# Substitutions in an antibody Fv designed against a monooxygenase

The target was an antibiotic biosynthesis monooxygenase from Actinomycetes.

Target sequence: MVTSYGRESRCSRGILMAIRHIITIQVAPGRAADFADAFKPLKAAAQQEEGCEQYDLFQNLDAPDTLLMLERWTSQALLDEHTHRERTTNAALIEALIALWAPGTTPKLERYED

Starting Fv, with heavy (H:) and light (L:) chains each numbered sequentially: VH: EVQLVQSGAEVKKPGSSVKVSCKASGGTFRPVAVSWVRQAPGQGLEWMGVIIPKLGVTNYAQKFQGRVTITADESTSTAYMELSSLRSEDTAVYYCARFDVVMAYASDYYWGQGTLVTVSS VL: NFMLTQPHSVSESPGKTVTISCTRSSGSISEYPVQWYQQRPGSAPTTVIYENSRRASGVPDRFSGSIDSSSNSASLTISGLKTEDEADYYCQSFDFSILVEVFGGGTKLTVL

All structures and outcomes described here were predicted by computation, and none was measured.

1. H:Met103Arg was predicted to diminish binding relative to the starting design, which remained the current lead. In CDR-H3, the methionine had nestled among target Met69, Ile94, Leu97 and Trp101. Arginine left this hydrophobic cluster to form salt bridges with target Glu71 and Glu86 and a hydrogen bond to His82, while neighbouring H:Ala104 lost target Ile23. The new polar interactions apparently did not repay the lost packing.

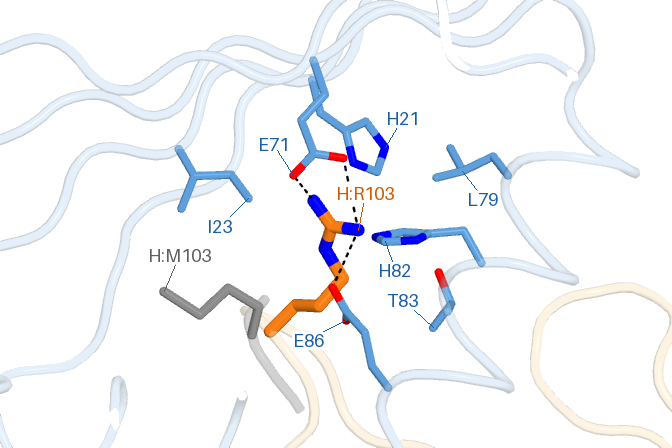
H:Met103Arg is shown with the old side chain in gray, the new one in orange, and target residues including Glu71, His82 and Glu86 in blue. The close-ups each come from a single predicted structure, whose polar contacts are dashed; the discussion ignores those that don't recur across predictions.

2. With L:Ser97Val/L:Leu99Asn, the modelled interface deteriorated sharply. The CDR-L3 serine had rested against target Lys108, whereas valine found no lasting partner; position 99 only grazed target Thr106 before and after. H:Met103 also lost its contact with target Met69 and its backbone hydrogen bond to Glu86, suggesting a disturbance that reached CDR-H3. Neither substitution could be blamed individually.

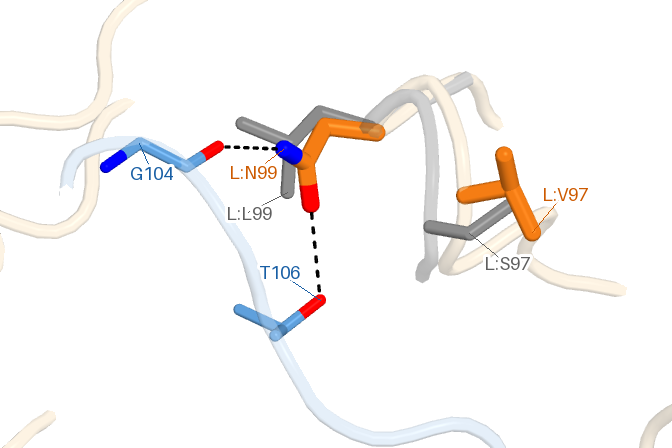
L:Ser97Val/L:Leu99Asn is shown near target Gly104 and Thr106, with the old binder overlaid on the new pose.

3. The H:Val57Tyr variant was expected to be a weaker binder. Tyrosine preserved the CDR-H2 contact with target Gly104 and added a hydrogen bond to its backbone, but the Fv shifted, perhaps to accommodate the ring. Although H:Lys54 gained a salt bridge to target Glu95, the backbone hydrogen bond from H:Leu55 to target Gly104 disappeared, as did the salt bridge from H:Asp100 to target Arg87.

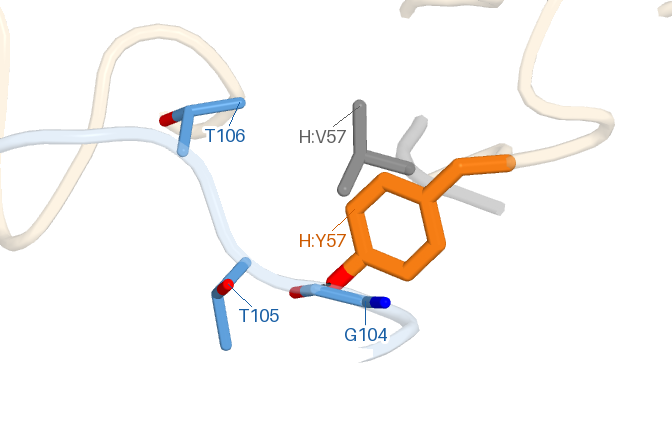
H:Val57Tyr is shown beside target Gly104, Thr105 and Thr106.

4. H:Val57Leu/L:Ser97Asp was expected to hurt binding. Locally, little suffered: leucine still lay against target Gly104, and aspartate kept the contact with target Lys108 while hydrogen-bonding to the backbone of Leu109. The likely cost lay in CDR-H3, where H:Met103 lost its hold on target Met69 and Glu86, and H:Ala104 parted from target Ile23.

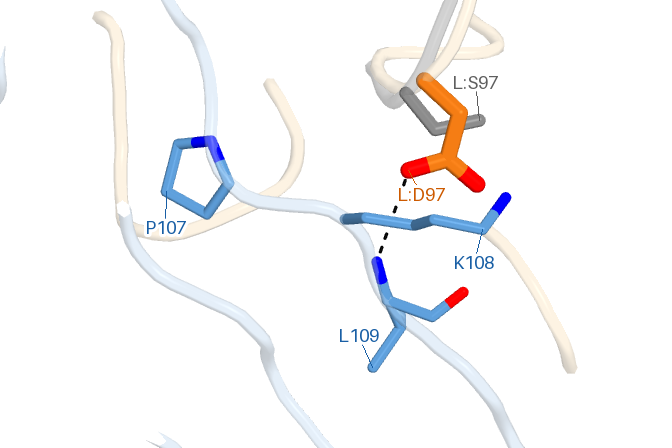
L:Ser97Asp appears with target Pro107, Lys108 and Leu109.

5. The pair H:Asp100His/H:Met103Arg was predicted to diminish binding. Histidine gave up the aspartate's salt bridge to target Arg87 and made no stable contact in return. Arginine again paired with target Glu71 and Glu86 at the expense of the hydrophobic cluster, a trade that had been unfavorable by itself in variant 1.

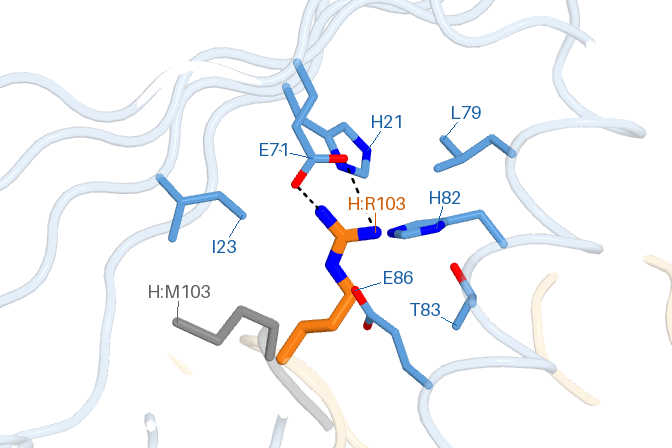
H:Met103Arg is drawn among target residues including Ile23, Glu71 and Glu86.

6. The modelled interface deteriorated with H:Asp100Pro/H:Met103Gly. Proline could not maintain the salt bridge to target Arg87, and glycine, lacking a side chain, only skimmed target Glu86, Ile94 and Trp101. Vacating the methionine's pocket was a plausible cause, although both substitutions could also have altered the backbone preferences of CDR-H3.

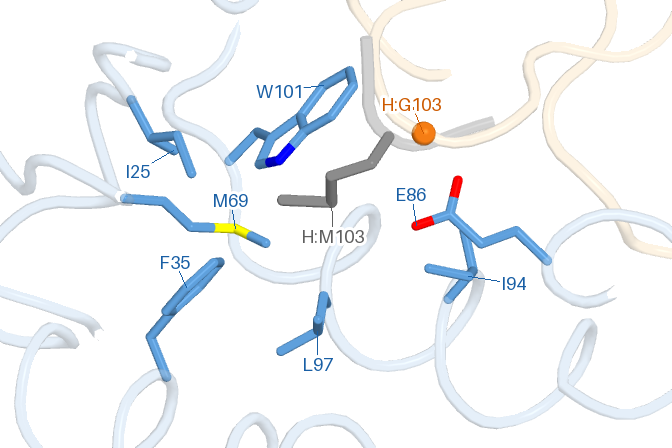
H:Met103Gly is shown with target residues including Met69, Ile94, Leu97 and Trp101.

7. L:Ser30Gly was predicted to boost binding greatly, and this variant became the current lead. Where the CDR-L1 serine had simply leaned on target Arg111, glycine engaged it through a backbone hydrogen bond. Nearby L:Ser28 gained a hydrogen bond to target Glu113. Removing the side chain may have given the loop room or flexibility to settle against this strand of the target.

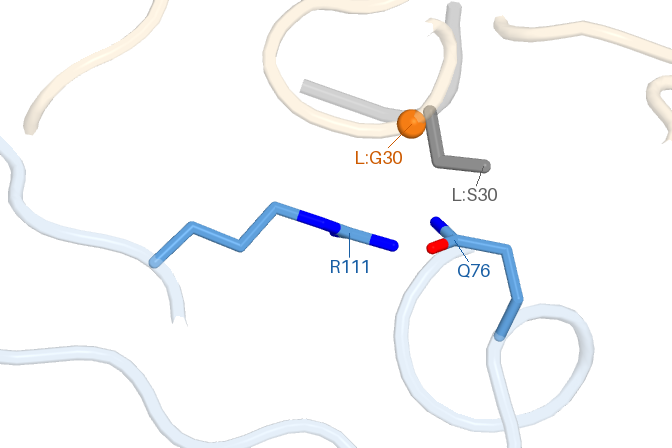
L:Ser30Gly appears beside target Gln76 and Arg111.

8. Made on the new lead, L:Glu31Asp was expected to hurt. Both acidic residues made only glancing contact with target Leu109 and Arg111, so their own contacts did not explain the result. The hydrogen bond to target Glu113 passed from L:Ser28 to L:Ser69, which hinted that the shorter side chain had altered the seating of CDR-L1.

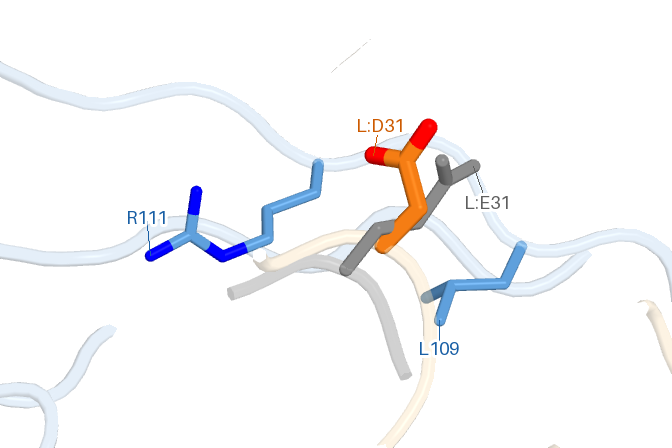
L:Glu31Asp is shown near target Leu109 and Arg111.

9. H:Tyr105Met left predicted binding essentially unchanged and was not carried forward. Methionine lay against target Thr83 as tyrosine had, and the loss of a contact between H:Arg30 and target Ala91 had little evident effect. This CDR-H3 position did not appear to require an aromatic ring.

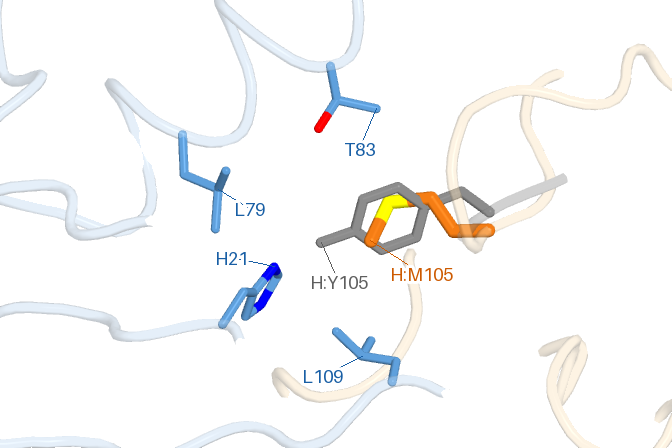
H:Tyr105Met is drawn with target His21, Leu79, Thr83 and Leu109.

10. With H:Asp100Ile/H:Tyr105Arg, the modelled interface improved, and both substitutions entered the current lead. Arginine retained the packing against target Thr83, hydrogen-bonded to it and formed a salt bridge with target Glu86. Isoleucine replaced the salt bridge to target Arg87 with a packing contact, while L:Tyr50 gained a hydrogen bond to that residue. A long, positively charged side chain seemed well suited to position 105, but its contribution was not separated from the isoleucine's.

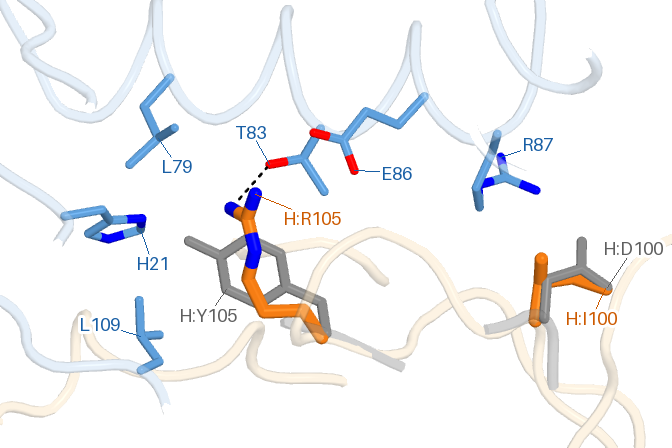
H:Asp100Ile/H:Tyr105Arg is shown with target residues including Thr83, Glu86 and Arg87.

11. H:Arg105Leu/L:Phe96Ile was expected to give a weaker binder. Leucine could reproduce neither the hydrogen bond to target Thr83 nor the salt bridge to Glu86. In CDR-L3, phenylalanine had spanned target Trp101, Thr106 and Pro107; the smaller isoleucine held only Thr106, albeit with an added backbone hydrogen bond. Either the polar or the aromatic losses could have been responsible.

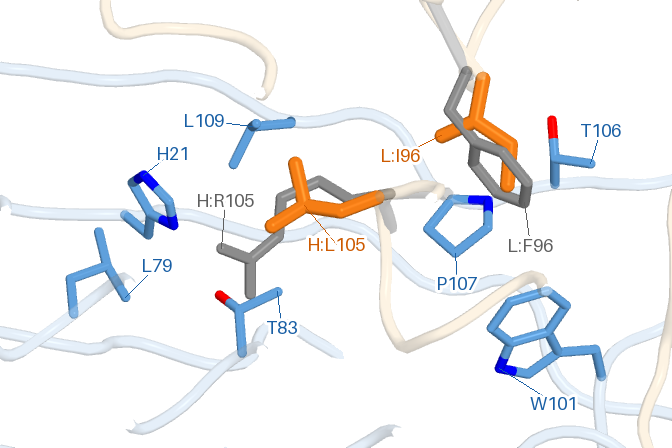
H:Arg105Leu/L:Phe96Ile appears with target residues including Thr83, Trp101, Thr106 and Pro107.

12. H:Arg105Leu/L:Gly30Asn was predicted to diminish binding severely. Leucine touched target Thr83 and Leu109 but lacked the arginine's polar interactions. Asparagine pressed against target Gln76 and Arg111 without the glycine's backbone hydrogen bond, and L:Ser28 lost its bond to target Glu113. The contacts gained in variant 7 were thus undone, which probably compounded the loss of the arginine.

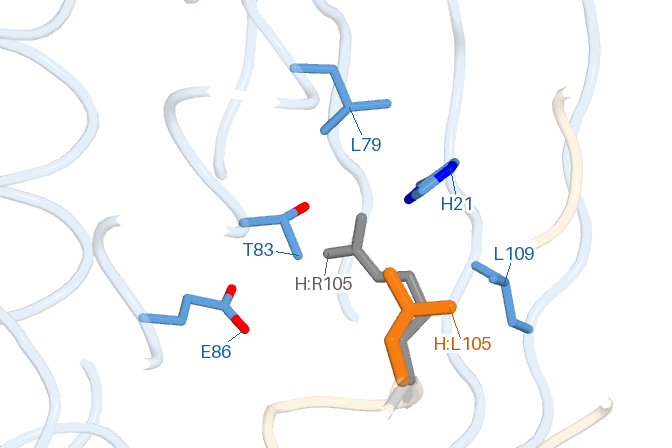
H:Arg105Leu is shown with target residues including Thr83, Glu86 and Leu109.

13. The modelled interface deteriorated markedly with H:Met103Trp/L:Arg54Tyr. Tryptophan reached further hydrophobic residues, target Ile23, Ile25, Phe35 and Phe39, but lost Trp101. In CDR-L2, tyrosine lay against target Asp80 and His84, forfeiting the arginine's salt bridge to Glu81 and hydrogen bond to His84. H:Arg30 and L:Ser28 also lost hydrogen bonds to the target. A fuller pocket seemingly did not offset these losses, though the tryptophan was not tested alone.

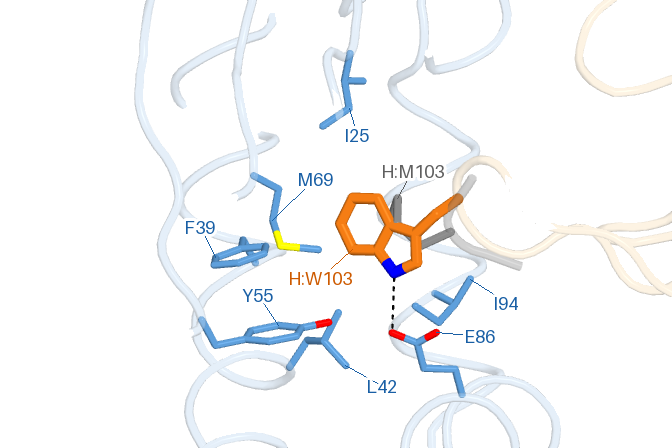
H:Met103Trp is drawn among target residues including Ile25, Phe39, Met69 and Ile94.

14. H:Ala33Gly/L:Tyr50Thr was expected to help, and the pair joined the current lead. Direct contacts offered little explanation: position 33 in CDR-H1 had no steady partner in either form, and the framework threonine scarcely reached target Arg87, to which tyrosine had hydrogen-bonded. The smaller residues may have let nearby loops settle, since new packing appeared between H:Val101 and target Ile98, H:Arg105 and target Leu109, and L:Glu51 and target Thr83.

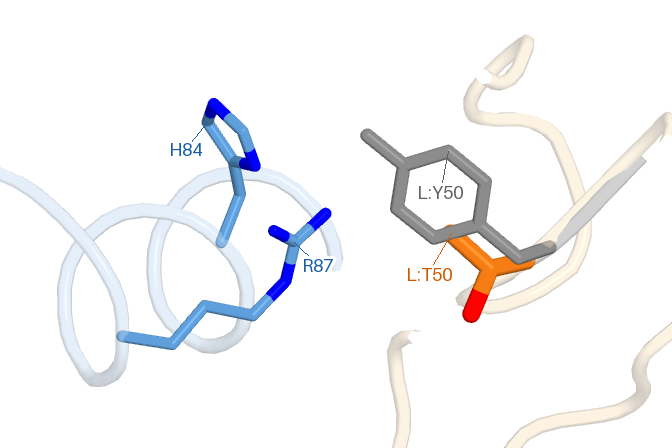
L:Tyr50Thr is shown beside target His84 and Arg87.

15. The H:Phe29Lys/H:Asp108Gln variant was expected to bind about as well as the current lead, which was retained. Position 29 in CDR-H1 merely brushed target Glu95 with either side chain. In CDR-H3, glutamine stayed against target Arg87 and exchanged the aspartate's salt bridge for a hydrogen bond, suggesting that a neutral polar partner could serve there.

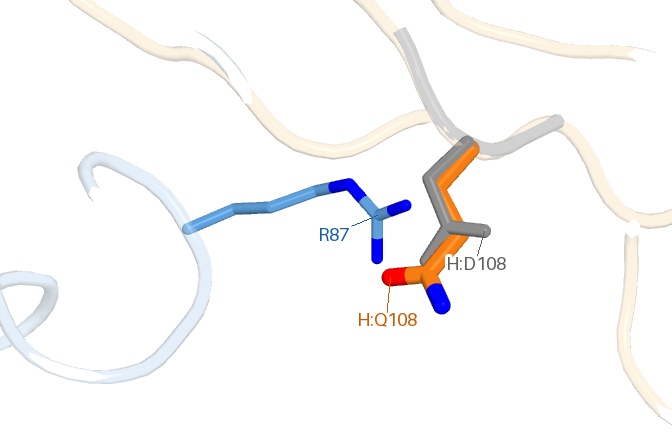
H:Asp108Gln appears next to target Arg87.

16. H:Arg30Glu/L:Glu51Asp was expected to produce a much weaker binder. The CDR-H1 arginine had hydrogen-bonded to the backbone of target Arg87, while the CDR-L2 glutamate had formed a salt bridge with its side chain and contacted target Thr83 and His84. The Fv now adopted a different pose, with H:Glu30 paired with target Arg111 but close to the like-charged Glu113, and L:Asp51 bonded to target Thr106. One or both original residues probably helped to fix its orientation.

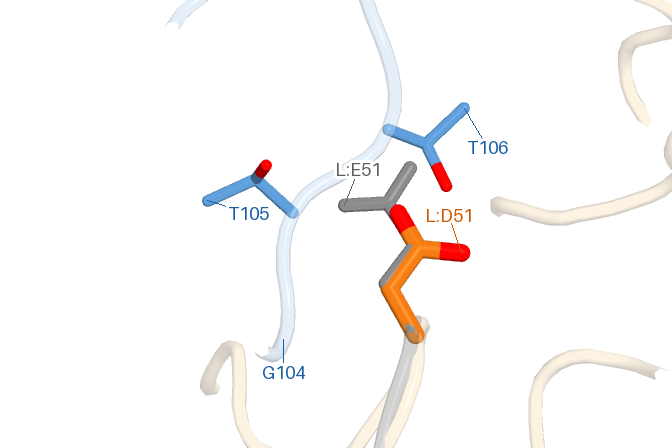
L:Glu51Asp is shown near target Gly104, Thr105 and Thr106, with the old binder overlaid on the new pose.

17. With H:Phe29Tyr/H:Ser107Gly, the modelled interface held roughly steady, and the current lead was kept. Tyrosine picked up a contact with target Ala91, while glycine in CDR-H3 gave up the serine's marginal contact with target Arg87. Both positions appeared peripheral to the interface.

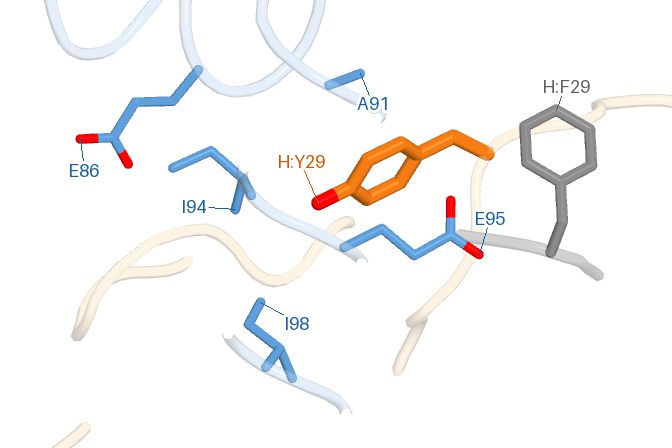
H:Phe29Tyr is shown near target residues including Ala91 and Glu95, with the old binder overlaid on the new pose.

The best design overall was variant 14, which was predicted to bind far more strongly than the starting Fv. It carried H:Ala33Gly/H:Asp100Ile/H:Tyr105Arg/L:Ser30Gly/L:Tyr50Thr.

Final sequence: VH: EVQLVQSGAEVKKPGSSVKVSCKASGGTFRPVGVSWVRQAPGQGLEWMGVIIPKLGVTNYAQKFQGRVTITADESTSTAYMELSSLRSEDTAVYYCARFIVVMARASDYYWGQGTLVTVSS VL: NFMLTQPHSVSESPGKTVTISCTRSSGSIGEYPVQWYQQRPGSAPTTVITENSRRASGVPDRFSGSIDSSSNSASLTISGLKTEDEADYYCQSFDFSILVEVFGGGTKLTVL

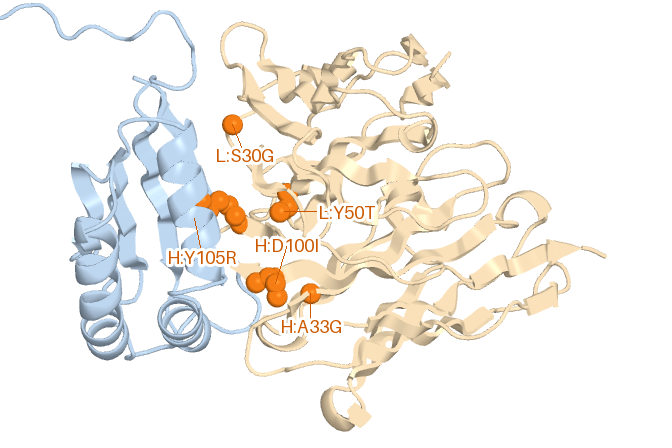
The final complex is shown with the target in pale blue, the binder in pale orange, and side chains that differ from the start as orange spheres.

For this target, the predictions favored a hydrophobic centre surrounded by well-placed polar groups. Methionine at H:103 occupied the pocket formed by target Met69, Ile94, Leu97 and Trp101, with aromatic L:Phe96 covering Trp101 and Pro107. Along the target helix, they favored complementary charges: arginine at H:105 for Glu86, introduced together with isoleucine at H:100, as well as L:Arg54 for Glu81 and L:Glu51 for Arg87, whose backbone was held by H:Arg30. Small residues were preferred elsewhere, most clearly glycine at L:30 beside target Arg111, and also glycine at H:33 paired with threonine at L:50.

The predictions argued against arginine at H:103, tyrosine at H:57 and aspartate at L:31. On the less direct evidence of paired substitutions, they also disfavored glycine or tryptophan at H:103, replacing L:Ser97, and disturbing the charged residues at H:30, H:105, L:51 and L:54. Added contacts were no guarantee of stronger predicted binding, particularly when CDR-H3 lost its existing hydrophobic packing.